Engineer: How does an antibody grip a largely helical site where greasy side chains lie between arginines and glutamates? The target is an ImmA/IrrE family metallo-endopeptidase from Tomitella fengzijianii, possibly just one domain.

Target: MRVRIEVVDPGPGRLGSYSHRRRTIRLRPGMNRRQARSVLAHELAHAHRGDEPTGSGWMDLRAEREADRLAAEYLIEADEVRIAEVAYGPNWPAIAYELEVSDHLLAVWRAERRRKVTCG

Starting Fv: VH: QVQLVQSGAEVKKPGASVKVSCKASGYTFTKSDIVWVRQAPGQGLEWMGDLLPFMDMAFYSENFKGRVTMTRDTSTSTVYMELSSLRSEDTAVYYCARRKRGRGPLDHWGQGTLVTVSS VL: DIQMTQSPSSLSASVGDRVTITCQASQDIYNRLSWYQQKPGKAPKLLIYYAKLLQDGVPSRFSGSGSGQDYTLTISSLQPEDFATYYCLQTYDDVGTFGQGTKLEIK

This is the structural model for those sequences.
Amino acid sequence: MRVRIEVVDPGPGRLGSYSHRRRTIRLRPGMNRRQARSVLAHELAHAHRGDEPTGSGWMDLRAEREADRLAAEYLIEADEVRIAEVAYGPNWPAIAYELEVSDHLLAVWRAERRRKVTCG
Amino acid sequence: QVQLVQSGAEVKKPGASVKVSCKASGYTFTKSDIVWVRQAPGQGLEWMGDLLPFMDMAFYSENFKGRVTMTRDTSTSTVYMELSSLRSEDTAVYYCARRKRGRGPLDHWGQGTLVTVSS
Amino acid sequence: DIQMTQSPSSLSASVGDRVTITCQASQDIYNRLSWYQQKPGKAPKLLIYYAKLLQDGVPSRFSGSGSGQDYTLTISSLQPEDFATYYCLQTYDDVGTFGQGTKLEIK
């Protein structure tokens, strides 16, 4: 699926947005590298899922959580985290800065990895 | 295996522009960033800036702002660096190098492109 | 910009010698430092990253150490193929900064 990316105001209180009807991602101008990378991956996850707002708070929150999970899976490689961990120890903010992802997405990735290990 | 293959040597006159290409292969193009580094004859290495292919965004060192533009073409996995308003002191070998995601090292380098600026 | 001061600028040594090259950053760079080897007419080659991790395929006679602002590359027993120019690089900042280089020559 082809998705257009525009660097324009995505709406109040947002760094990014996705419209499935328009197949368009909007990114707020002036983001730093970590913000831009993380926001774009999150909006691309919505595009991959074909998300539209439902009007249900619960369903929309679930869509946001799933977009985060997919964005984290896309951006963060286990071997890159391992290498950064050797260098910095368990300093997760430093690791997120190094990998150029948000602290939030790294936390999502870590939570998902713990679930896989304990579910086996 | 990771490879970065650059376009050939260029000879330019002062005031002209040059555009160097860097074709990447052996990895997912959008998962790593490309840094441009130059080296004048007999001198050290100088960081020019980088392009983040995932977002088609570039970040330039202050010394090159206003004269350098970095772009990419995802269909050919190629990054371009264009330097305008050339001067004789821009004579250098220009390298592209892959930076693993984030603030990692430059683990693979192109072969270099000699740009000679002379009247 | 973070300044990187590399020393010495040149060094003469014999095969079998132990050599050290240092880099000092103008601020803490949190081990985001890498070392490169460059031979004449060739692109630089990564040796050490994150201050002390050895890149795959690099001989174990190369090692890195240091933290904060002070970092060291060590070659424990110099080989004929090690005569080259060496550079450090910080990548903590968005704009990377190389040291000035150290030319290692045969005595």

Analyst: It has to cover nonpolar surface while accommodating both charges. Every structure and outcome here comes from a prediction model, with no experimental confirmation. H: and L: mark the antibody's heavy and light chains, each numbered sequentially, and unprefixed residues are the target's. Each step is compared with the reference, the best design so far.

Engineer: Framework residue L:Tyr49 has no steady target contact. Tell me whether L:Tyr49Ile affects binding.

Analyst: It seems to: predicted binding improves, and this becomes the reference. The isoleucine only grazes Ile83, too little contact to explain the gain.

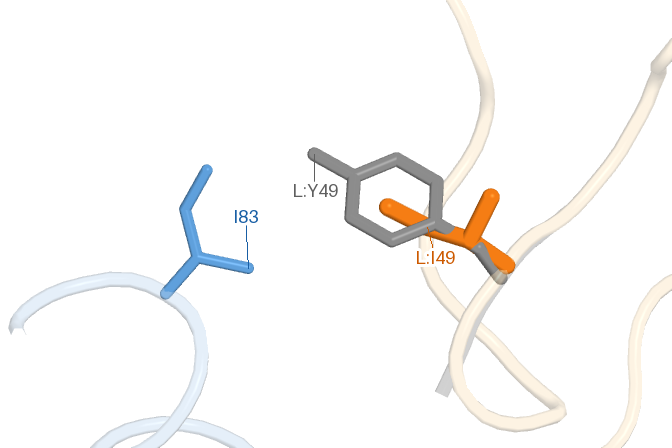
L:Tyr49Ile near Ile83, with the old side chain gray, the new one orange and the target blue. In every panel, a dashed line is a polar contact in that particular model; the discussion ignores those that don't recur across predictions.

Engineer: H:Leu52 in CDR-H2 rests on Arg33, and H:Arg101 in CDR-H3 on Glu80. Does the antibody bind better with H:Leu52Ile/H:Arg101Gln?

Analyst: No, about the same in the prediction, so the reference stays. The isoleucine touches Arg33 and Arg37, while the glutamine meets Arg37 and hydrogen-bonds to the Leu75 and Leu99 backbones. Opposing effects could be cancelling.

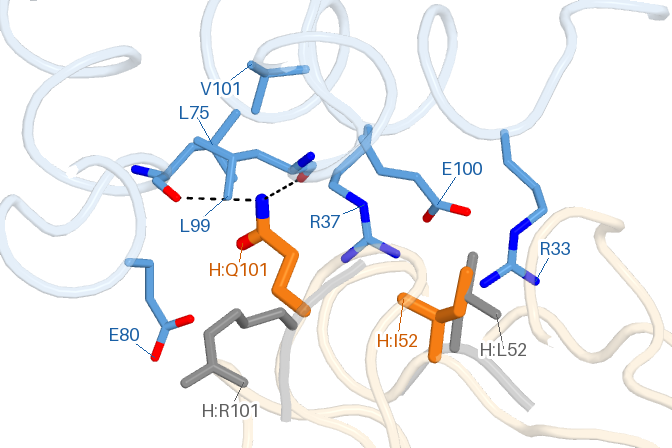
H:Leu52Ile/H:Arg101Gln with Arg33, Arg37, Leu75, Glu80 and Leu99.

Engineer: H:Arg103 in CDR-H3 lies against Tyr97 and Glu100, near Arg33. It hydrogen-bonds to Tyr97's backbone, pairs backbone to backbone with Glu98 and salt-bridges Glu100. Will the target be bound less tightly after H:Arg103Lys?

Analyst: No, about equally tightly, as modelled, and the mutation is dropped. Lysine keeps everything but the Tyr97 hydrogen bond, which therefore looks dispensable.

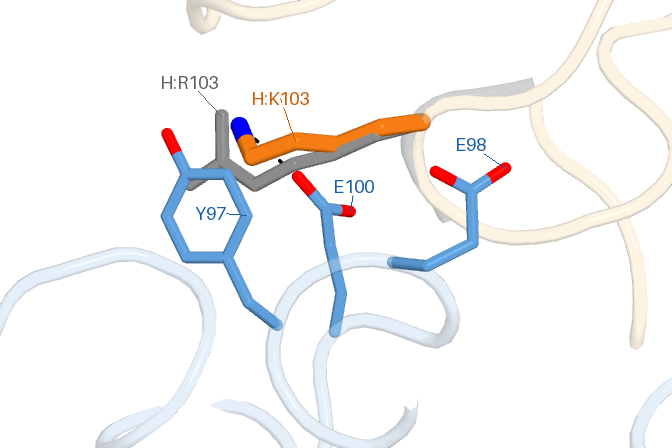
H:Arg103Lys with Tyr97, Glu98 and Glu100.

Engineer: Take the same arginine, plus the leucine on Arg33. Should I expect H:Leu52Ser/H:Arg103His to leave binding intact, or change it?

Analyst: Expect it intact, with no new reference. Serine hardly reaches Arg33, and the H:Asp33 bridge to Arg37 goes, though H:Phe54 picks up Leu75. Histidine loses the Glu100 bridge but still contacts Tyr97 and pairs with Glu98's backbone, suggesting these matter more than charge.

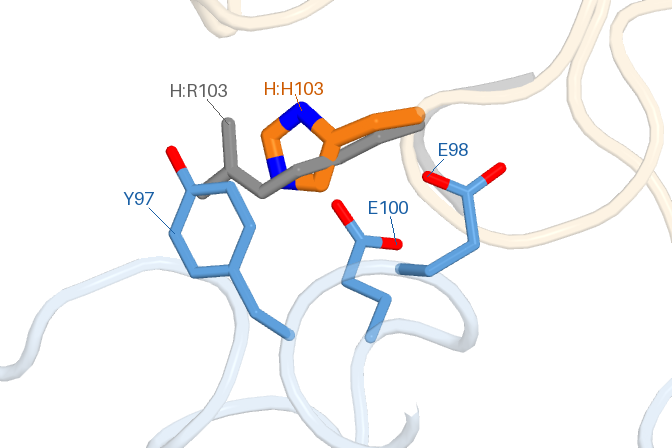
H:Arg103His with Tyr97, Glu98 and Glu100.

Engineer: Back to the arginine resting on Glu80. True or false: H:Arg101Gln alone would boost affinity.

Analyst: False; predicted affinity goes down, so arginine stays. Glutamine leaves Glu80 to lie against Leu75 and bond to its backbone. Losing a positive charge beside a glutamate may be the cost, one that H:Leu52Ile perhaps offset earlier.

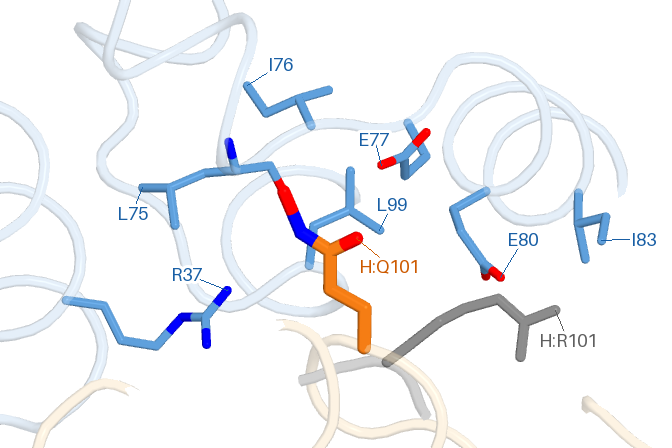
H:Arg101Gln with Arg37, Leu75, Glu80 and Leu99.

Engineer: H:Lys31 in CDR-H1 lies along Tyr74 and salt-bridges Glu77. Tell me whether H:Lys31Tyr affects binding.

Analyst: It seems to: computed binding weakens sharply, and lysine stays. Tyrosine merely brushes Tyr74, the bridge is gone, and H:Thr30 loses its hydrogen bond to Tyr74. Lysine probably fits because it offers a carbon chain to the ring and a charged tip to the acid.

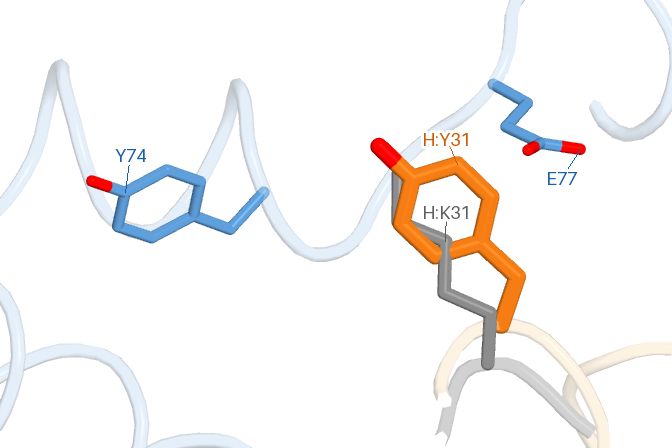
H:Lys31Tyr with Tyr74 and Glu77.

Engineer: Return to the arginine engaging Tyr97, Glu98 and Glu100. Does the antibody bind better with H:Arg103Ile?

Analyst: No, it is predicted to bind worse, so the reference holds. Isoleucine just skims Glu98, without the Tyr97 contact or backbone pairing that lysine and histidine preserve. Branching close to the backbone may hinder that arrangement.

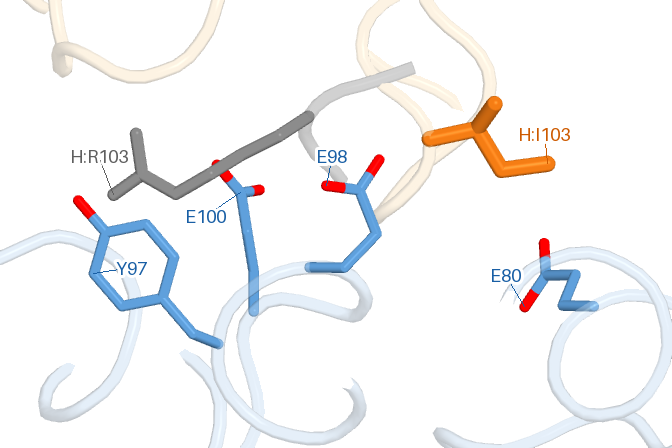
H:Arg103Ile with Tyr97, Glu98 and Glu100.

Engineer: H:Met55 in CDR-H2 sits on Ala36, Arg37 and Leu40, and H:Arg101 still touches Glu80. Will the target be bound less tightly after H:Met55Leu/H:Arg101Gln?

Analyst: No, more tightly in the prediction, making this the reference. Leucine keeps methionine's partners, while glutamine only brushes Glu98 and Leu99. Since glutamine alone is unfavorable, leucine likely drives the gain, perhaps by fitting the helix with a less flexible side chain.

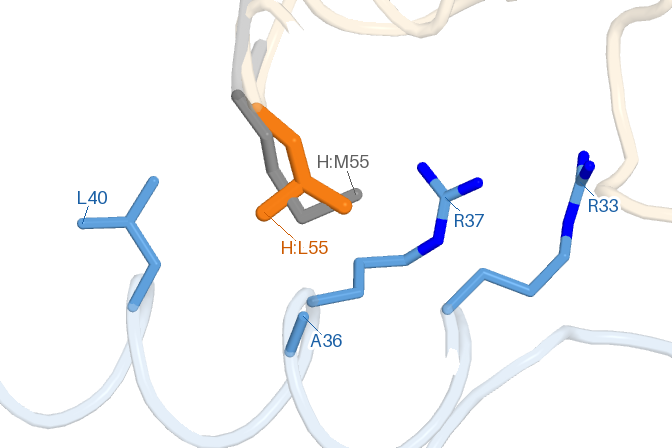
H:Met55Leu with Ala36, Arg37 and Leu40.

Engineer: Next door, H:Phe54 nestles among Arg37, Leu40, Ala41, Leu44 and Tyr74. Should I expect H:Phe54Tyr to leave binding intact, or change it?

Analyst: Expect a change, much for the worse, so phenylalanine stays. The ring loses Arg37 and Leu40, and the bridges from H:Asp33 to Arg37 and H:Lys100 to Glu80 disappear. This mostly nonpolar pocket seems unable to take a hydroxyl without displacing the ring.

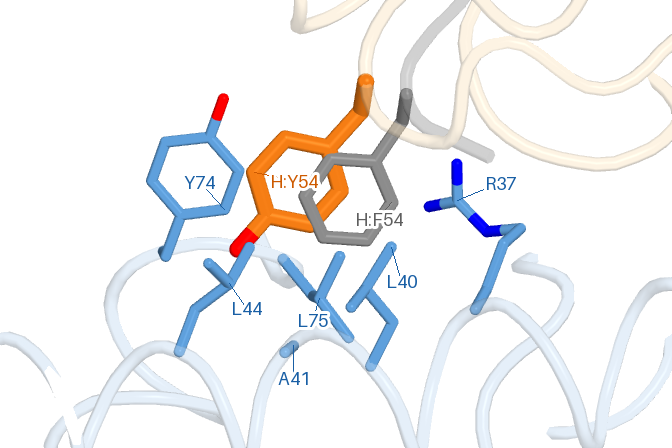
H:Phe54Tyr with Arg37, Leu40, Ala41, Leu44 and Tyr74.

Engineer: H:Asp33 in CDR-H1 salt-bridges Arg33 and Arg37, though it is also near Glu100. True or false: H:Asp33Ser would boost affinity.

Analyst: False; predicted affinity falls steeply, and aspartate stays. Serine scarcely contacts Arg33, and H:Met57 comes off Ala36. Balancing the arginines' charge apparently outweighs any repulsion from Glu100.

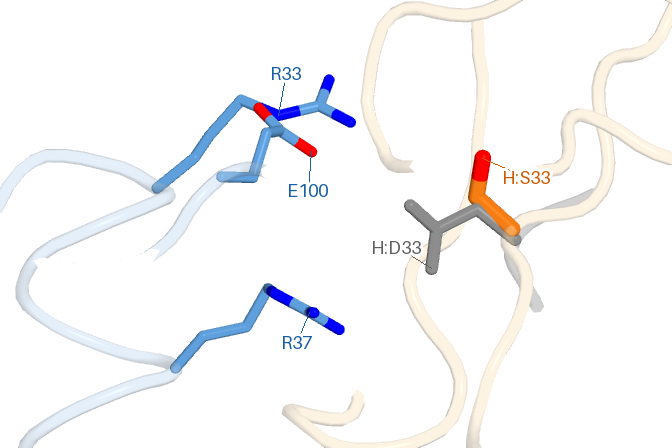
H:Asp33Ser with Arg33, Arg37 and Glu100.

Engineer: H:Gly102 in CDR-H3 makes only glancing contact with Glu98 and Glu100. Tell me whether H:Gly102Asn affects binding.

Analyst: It seems to: modelled binding weakens greatly, and the reference stands. The complex is too uncertain to read contacts from. The loop may need glycine's small size or its freedom to bend.

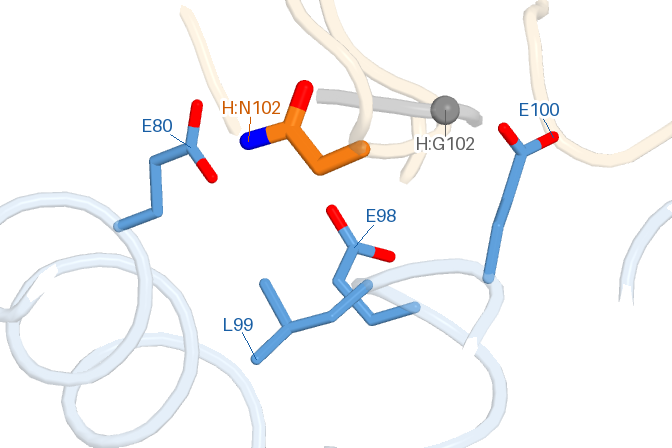
H:Gly102Asn with Glu98, Leu99 and Glu100.

Engineer: Consider that glycine together with the arginine paired to Glu98's backbone. Does the antibody bind better with H:Gly102Ser/H:Arg103Pro?

Analyst: No, far worse by prediction, so neither is kept. No reliable placement emerges. Proline restricts the backbone and has no amide hydrogen to donate, but losing glycine could equally be responsible.

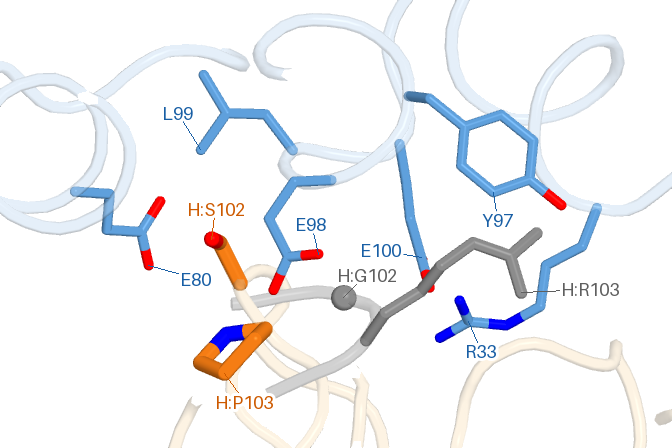
H:Gly102Ser/H:Arg103Pro with Tyr97, Glu98 and Glu100.

Engineer: H:Gly104 in CDR-H3 grazes Glu98. L:Tyr92 in CDR-L3 leans on Tyr97 and hydrogen-bonds to it through its own backbone. Will the target be bound less tightly after H:Gly104Ser/L:Tyr92Asn?

Analyst: No, more tightly as computed, and both enter the reference. Serine still grazes Glu98, and asparagine keeps the backbone bond without the packing. H:Gln101 settles onto Leu99 and H:Arg103 moves clear of Arg33, which may ease repulsion. Neither mutation can be credited separately.

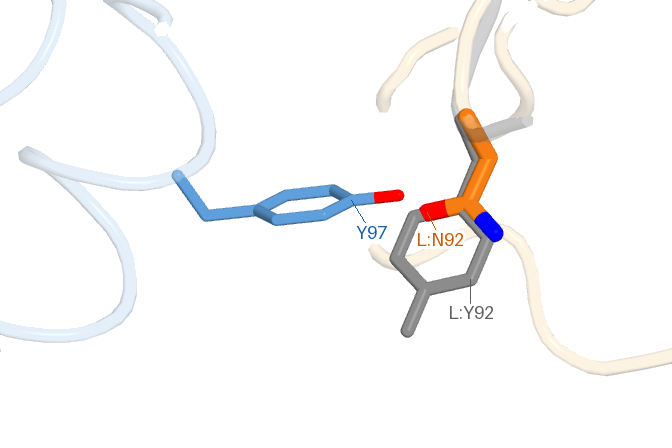
L:Tyr92Asn with Tyr97.

Engineer: H:Leu55 covers Ala36, Arg37 and Leu40. Should I expect the reversal, H:Leu55Met, to leave binding intact, or change it?

Analyst: Expect a large change for the worse, so leucine remains. Methionine touches the same residues, but H:Asp33 loses its Arg37 bridge while H:Lys100 gains one to Asp79. This isolates leucine's advantage, which probably lies in shape.

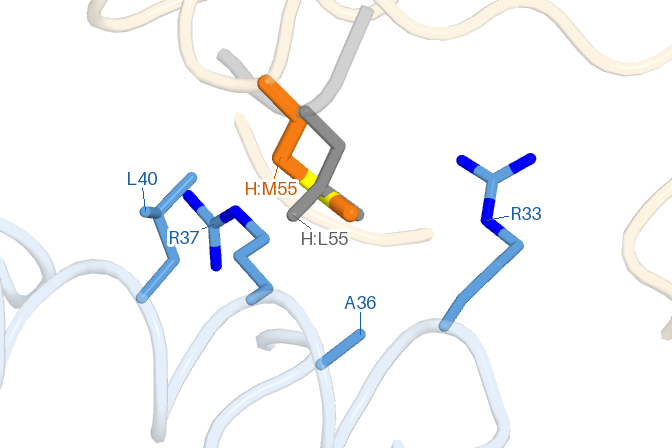
H:Leu55Met with Ala36, Arg37 and Leu40.

Engineer: H:Phe54 fills its pocket between Arg37 and Tyr74, and H:Gly102 lightly touches Glu98, Leu99 and Glu100. True or false: H:Phe54Leu/H:Gly102Ala would boost affinity.

Analyst: False; predicted affinity drops heavily, and both are discarded. The modelled arrangement is too doubtful to interpret. Leucine might underfill the pocket, or alanine might strain the loop.

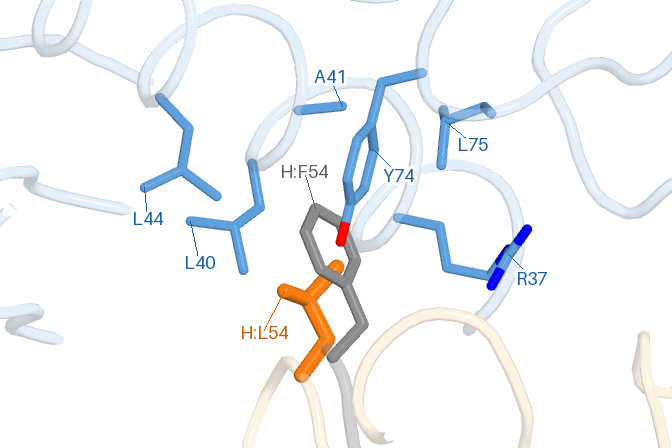
H:Phe54Leu with Arg37, Leu40, Ala41, Leu44 and Tyr74.

Engineer: Which design comes out best?

Analyst: The one carrying H:Met55Leu/H:Arg101Gln/H:Gly104Ser/L:Tyr49Ile/L:Tyr92Asn. It is predicted to bind far better than the start, with a confidently modelled interface.

Final Fv: VH: QVQLVQSGAEVKKPGASVKVSCKASGYTFTKSDIVWVRQAPGQGLEWMGDLLPFLDMAFYSENFKGRVTMTRDTSTSTVYMELSSLRSEDTAVYYCARRKQGRSPLDHWGQGTLVTVSS VL: DIQMTQSPSSLSASVGDRVTITCQASQDIYNRLSWYQQKPGKAPKLLIIYAKLLQDGVPSRFSGSGSGQDYTLTISSLQPEDFATYYCLQTNDDVGTFGQGTKLEIK

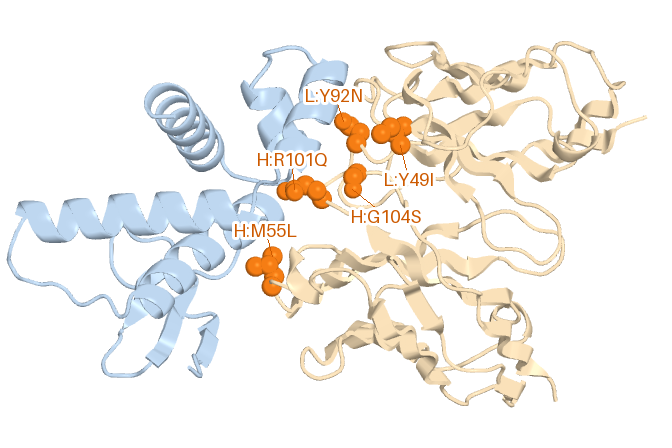
The final complex, with the target pale blue, the antibody pale orange and side chains that differ from the start as orange spheres.

Engineer: What does this target want from a binder?

Analyst: The predictions favor a nonpolar core with matched charges around it. H:Phe54 fills the pocket around Leu40, Ala41 and Leu44, with H:Leu55 beside it. An acid at H:33 faces the arginines, and lysine at H:31 serves both Tyr74 and Glu77. CDR-H3 does best with glycine at H:102 and a residue at H:103 that contacts Tyr97 and pairs with Glu98's backbone, as arginine, lysine and histidine do. L:Arg32 and L:Tyr50 also engage Tyr88 and Glu98, though neither is varied here.

The predictions argue against a hydroxyl on the H:54 ring, methionine at H:55, removing the charge at H:31 or H:33, isoleucine at H:103 and replacing H:Gly102, where every design with a substitution fares far worse.